# Side-chain swaps in a minibinder against copper homeostasis protein cutC homolog

The target is the copper homeostasis protein cutC homolog from Eumetazoa.

Target sequence: MEVCVDSVQSAINAQAGGASRVELCSNLMEGGTTPSIGLLRVIKSQITIPVFVMIRSRGGDFCYNDLEMEVMKEDLLALKRAGADGFVFGVLTQDGEVNAAACQSLLDIARPCPVTFHRGNNIII

Starting minibinder, the first template: LPPEKFRLRARDLRTGAVTGVQAWFFSDGSYLFLFDDTHRLYDFDDLAEVERFARENRLRLVRE

Co-folded model of the target and the binder:
Amino acid sequence: MEVCVDSVQSAINAQAGGASRVELCSNLMEGGTTPSIGLLRVIKSQITIPVFVMIRSRGGDFCYNDLEMEVMKEDLLALKRAGADGFVFGVLTQDGEVNAAACQSLLDIARPCPVTFHRGNNIII
Amino acid sequence: LPPEKFRLRARDLRTGAVTGVQAWFFSDGSYLFLFDDTHRLYDFDDLAEVERFARENRLRLVRE
Repeated sequence: MEVCVDSVQSAINAQAGGASRVELCSNLMEGGTTPSIGLLRVIKSQITIPVFVMIRSRGGDFCYNDLEMEVMKEDLLALKRAGADGFVFGVLTQDGEVNAAACQSLLDIARPCPVTFHRGNNIII
Repeated sequence: LPPEKFRLRARDLRTGAVTGVQAWFFSDGSYLFLFDDTHRLYDFDDLAEVERFARENRLRLVRE
């Protein structure tokens, strides 16, 4: 079972409750965005189950412009180096289809970390 | 240049379970796969890497 968390205490509670991994974000109540490196590092020091990190530069849709994509790429690389076990992201075209080229560019940075695709904000789910 | 989009069926050779896969083939010879059941994304540098992945995970991949 995967549990979404946005705090150190929530990550600790998720592991104690039997979660098999956590999905880490910031500001979960507003749909979740990329967490800070500090949050990831402290969580990794406190729990042993895998931590997948959300890469999402803003709330709203998944149709990012070039600068938003650059933010996501920089954050992904920094969080990978900080010890993320995997990533969650999604990029869509204006037509709601998977933006394969954009996803591939993020995967190139993420590998060899596993990646789960996410096609809507948390409010939709 | 947009990649060529196609679909695969992935059959688990141990269980017989089948899932759909969305796939893209890029001009540089690379592939992107998105598995329908797990939502996992995989990126492969070439066909040899795809074939190794299928073998290691005991999958038979068939184009639809």

All structures and changes in binding described here are computer predictions, not laboratory measurements.

## L to V at position 32

Binder L32 rests against A100 in a target helix. With valine there, the variant underperforms badly in silico and cannot be placed reliably on the target. The shorter side chain may fall short of the small alanine.

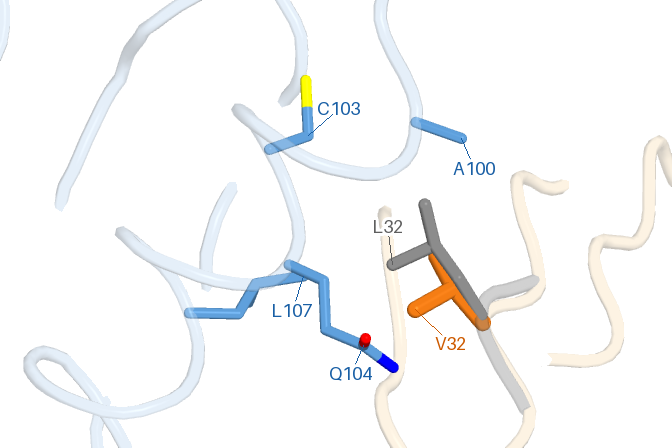
L to V at position 32, overlaid on the template's pose near target A100 and Q104, with the old side chain gray, the new one orange and target residues blue. In every panel, a dashed line is a polar contact in that particular model; a bond that most other predictions lack is treated as absent in the text.

## K to N at position 5, D to W at position 43

Binder K5 forms a salt bridge with target E97. Binder D43 forms another with target R111, touches L107 and lies near the like-charged D108. This variant is a far poorer predicted binder, with no dependable binding mode. Losing the charge pairs or adding tryptophan's bulk could be responsible.

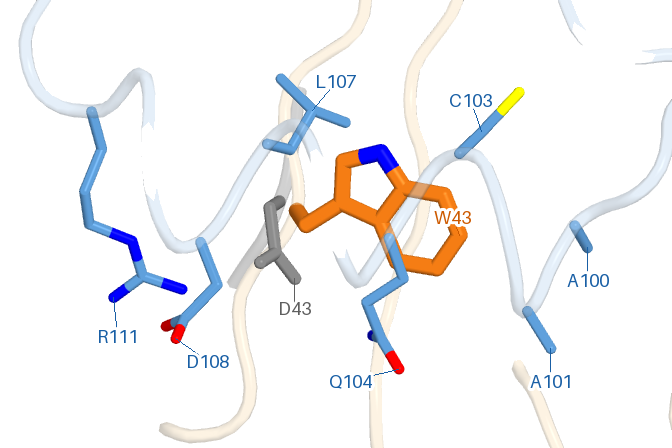
D to W at position 43, overlaid on the template's pose near target L107, D108 and R111.

## H to W at position 39

Binder H39 makes a backbone-to-backbone hydrogen bond with target F117. Tryptophan underperforms by a wide margin in silico, and the complex becomes uncertain. It offers the same backbone groups, so its larger ring may be disturbing the strand pairing.

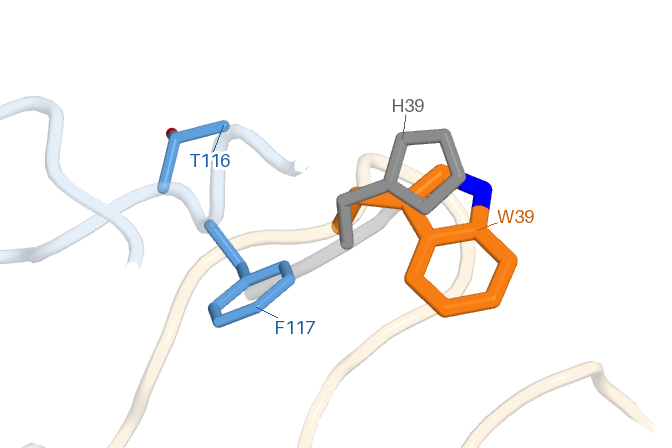
H to W at position 39, overlaid on the template's pose beside target T116 and F117.

## L to N at position 41

Binder L41 nestles among target L107, V115 and F117, and its backbone hydrogen-bonds to that of V115. Asparagine gives a much poorer predicted binder with no settled position. A polar amide probably sheds water here without finding partners to replace it.

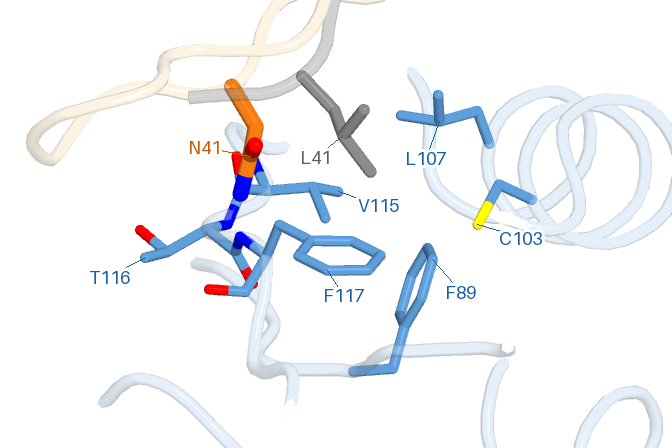
L to N at position 41, overlaid on the template's pose among target L107, V115 and F117.

## L to R at position 32, D to Q at position 43

Binder L32 covers target A100, while binder D43 lies by target L107, D108 and R111. In silico the pair underperforms heavily, leaving the docking unresolved. Arginine brings charge to a nonpolar contact and glutamine gives up the salt bridge, but their effects cannot be separated.

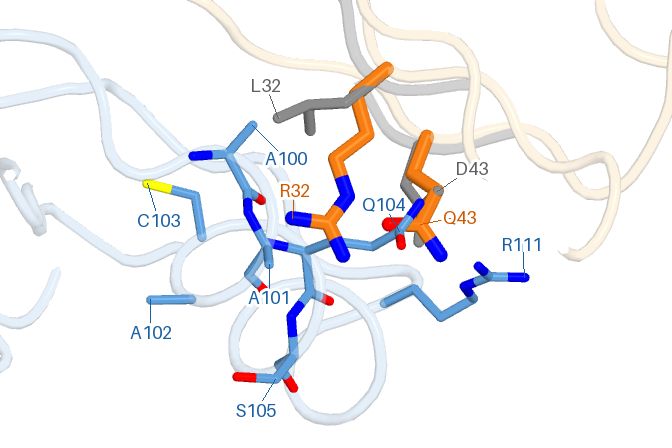
L to R at position 32 and D to Q at position 43, overlaid on the template's pose near target A100, Q104 and R111.

## Y to Q at position 31

Binder Y31 only grazes target Q104. The glutamine variant is a far poorer predicted binder and lacks a trustworthy placement. So slight a contact does not explain this, though the ring may support the binder's own fold.

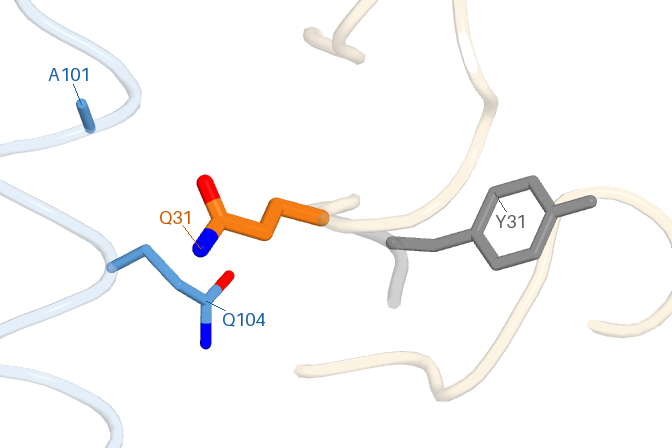
Y to Q at position 31, near target A101 and Q104.

## L to E at position 34, L to M at position 41

Binder L34 leans on target F117, and binder L41 touches target L107, V115 and F117. Together the swaps underperform severely in silico, with no reliable complex. A carboxylate beside a phenyl ring is a plausible cause, although neither swap is tested alone.

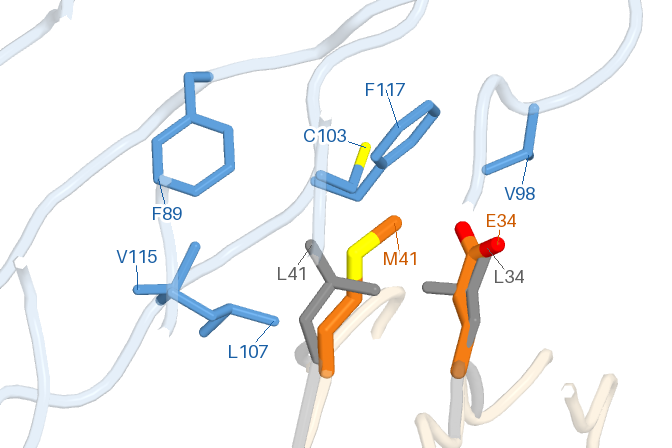
L to E at position 34 and L to M at position 41, overlaid on the template's pose near target L107, V115 and F117.

## H to Q at position 39, L to I at position 41

Binder H39 and L41 pair through their backbones with target F117 and V115, respectively. The result is a much poorer predicted binder whose position is unclear. Isoleucine's branch next to the backbone may fit badly, or the histidine ring may be missed.

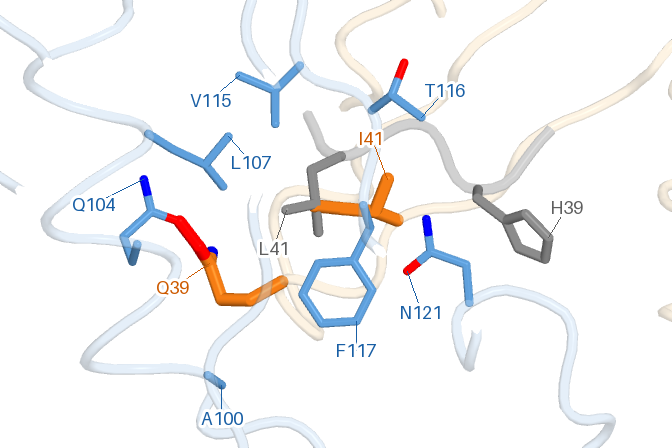
H to Q at position 39 and L to I at position 41, near target L107, V115 and F117.

## L to V at position 41

This swap shortens binder L41 where it meets target L107, V115 and F117. It underperforms sharply in silico and yields no convincing arrangement. Valine is also hydrophobic, so reach and shape seem to matter too.

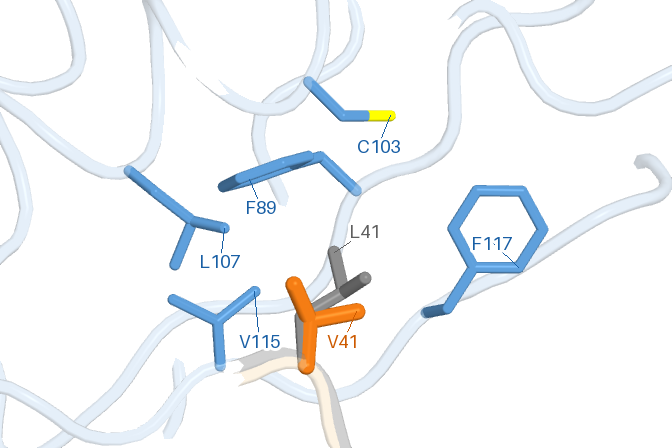
L to V at position 41, overlaid on the template's pose among target L107, V115 and F117.

## R to W at position 40

Binder R40 touches target P114 and V115, close to the positive charge of target R21. Tryptophan outperforms it in silico, and the variant becomes the template.

W40 keeps those contacts and spreads across target R21, F52 and T116, although binder L41 loses touch with target F117. The likely gain is twofold: charge repulsion disappears, and a broad ring covers more surface.

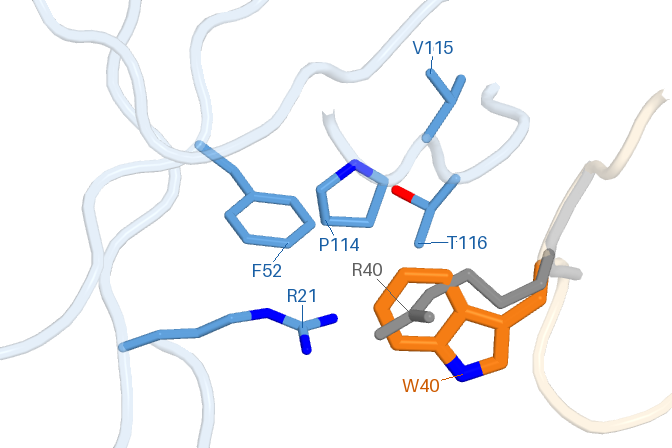
R to W at position 40, with target R21, F52, P114, V115 and T116.

## D to T at position 43

In the new template, binder D43 has a salt bridge and a backbone hydrogen bond with target R111, touches L107 and remains near D108. Threonine makes a better predicted binder and is carried forward alongside W40.

T43 hydrogen-bonds to target Q104 and rests against L107 and R111, while binder Y31 gains a backbone hydrogen bond to Q104. These bonds and relief from D108's charge apparently outweigh the lost salt bridge. The earlier tryptophan and glutamine were neutral too, but they are larger and came with other swaps.

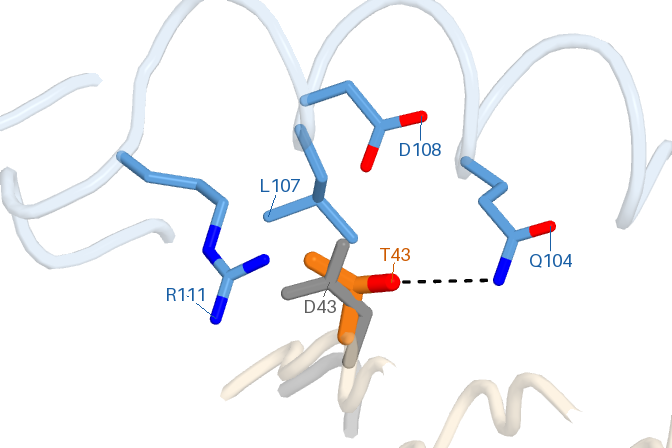
D to T at position 43, with target Q104, L107, D108 and R111.

## L to M at position 34

Binder L34 sits against target F117. Methionine underperforms in silico, so leucine stays.

M34 reaches target V98 as well as F117, and binder L41 regains its own F117 contact. These additions do not explain the decline, and they show that more contact need not improve a prediction.

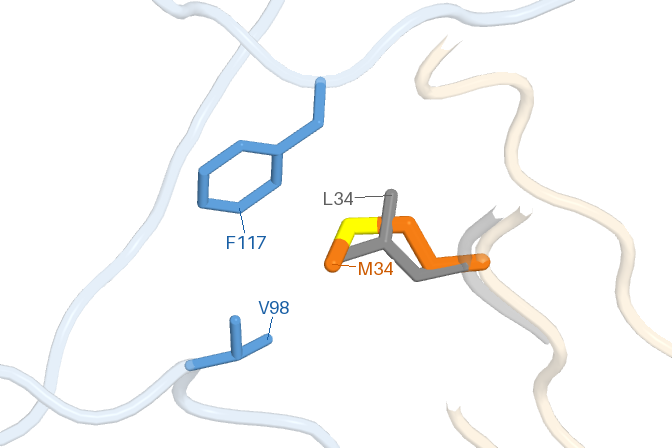
L to M at position 34, beside target V98 and F117.

## Y to F at position 31, L to V at position 32

Binder Y31 now has a backbone hydrogen bond to target Q104, and binder L32 still meets target A100. Changing both produces a far poorer predicted binder without a credible placement. Valine is the likelier cause, since it did the same alone in the starting design.

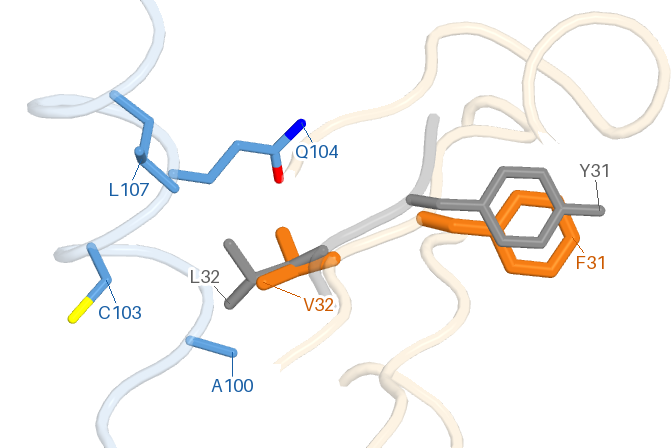
Y to F at position 31 and L to V at position 32, near target A100 and Q104.

## Y to F at position 31, L to M at position 41

Binder Y31 has its backbone bond to target Q104, while binder L41 touches target L107 and V115. This combination outperforms the template in silico and replaces it.

F31 retains the Q104 bond. M41 keeps the backbone pairing with target V115 and the L107 contact, and trades side-chain contact with V115 for F89, C103 and F117. Its long, flexible chain plausibly fills the pocket better, though the credit cannot be divided between the swaps. Both appeared in poorer variants earlier, which points to their partners then, E34 and V32, as the likely problems.

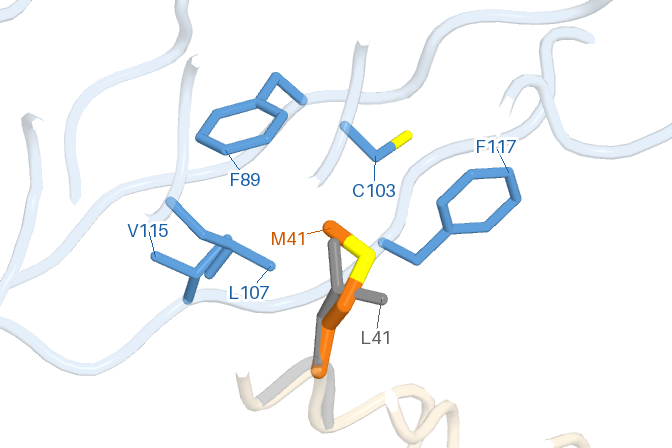
L to M at position 41, among target F89, C103, L107, V115 and F117.

## T to D at position 38, W to R at position 40

Binder T38 just brushes target T116, and binder W40 covers target R21, F52, P114, V115 and T116. The variant is a much poorer predicted binder, and the template stands.

D38 remains marginal to the interface, while R40 loses the ring's contacts and again puts positive charge near target R21. The reversal probably dominates, given the earlier single swap at position 40.

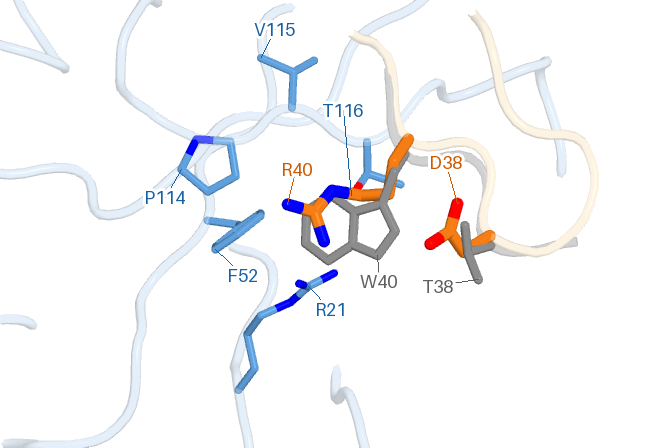
T to D at position 38 and W to R at position 40, near target R21, F52 and T116.

## M to V at position 41

Binder M41 extends toward target F89, C103, L107 and F117. Valine underperforms drastically in silico, and no dependable complex emerges. As in the starting design, it seems too short for this pocket.

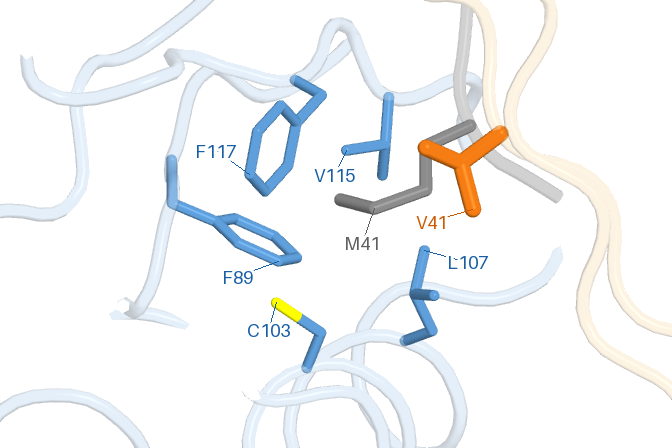
M to V at position 41, overlaid on the template's pose among target F89, C103, L107 and F117.

## The resulting design

The best design carries F31, W40, M41 and T43. It is a far better predicted binder than the start, and its interface is modelled with confidence.

Final sequence: LPPEKFRLRARDLRTGAVTGVQAWFFSDGSFLFLFDDTHWMYTFDDLAEVERFARENRLRLVRE

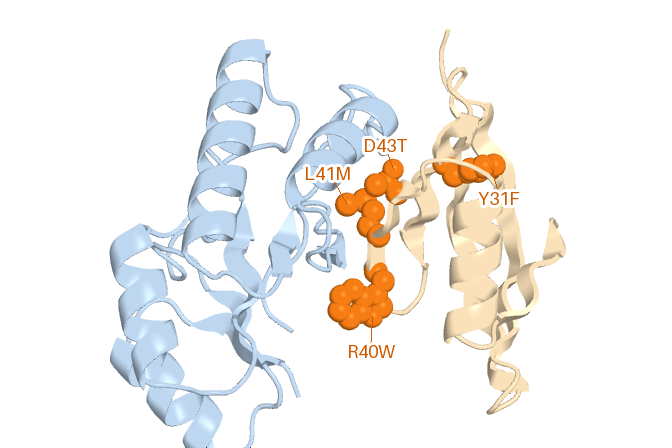
The final complex, with the target pale blue, the binder pale orange and side chains that differ from the start as orange spheres.

## What this target wants from a binder

The predictions favor a binder strand that pairs with target V115 and F117 through the backbones of positions 41 and 39. Along it, they favor histidine at 39, a broad aromatic at 40 over target R21, F52 and P114, and a long, flexible hydrophobe at 41 reaching F89 and C103. A small, neutral hydrogen-bonding residue suits position 43, near target Q104.

Leucine is preferred at binder positions 32 and 34, against target A100 and F117, and an aromatic ring at 31. Binder W24 and F26 also cover target A100, and binder S30 hydrogen-bonds to Q104. Salt bridges link binder K5 to target E97, and binder D45 and E49 to target R111. None of these additional residues is tested on its own.

The predictions argue against like charges near target R21 or D108, tryptophan at binder position 39, valine at 32, and short or polar side chains at 41. Charged residues at 32 and 34 also look unfavorable, though that evidence comes only from paired swaps.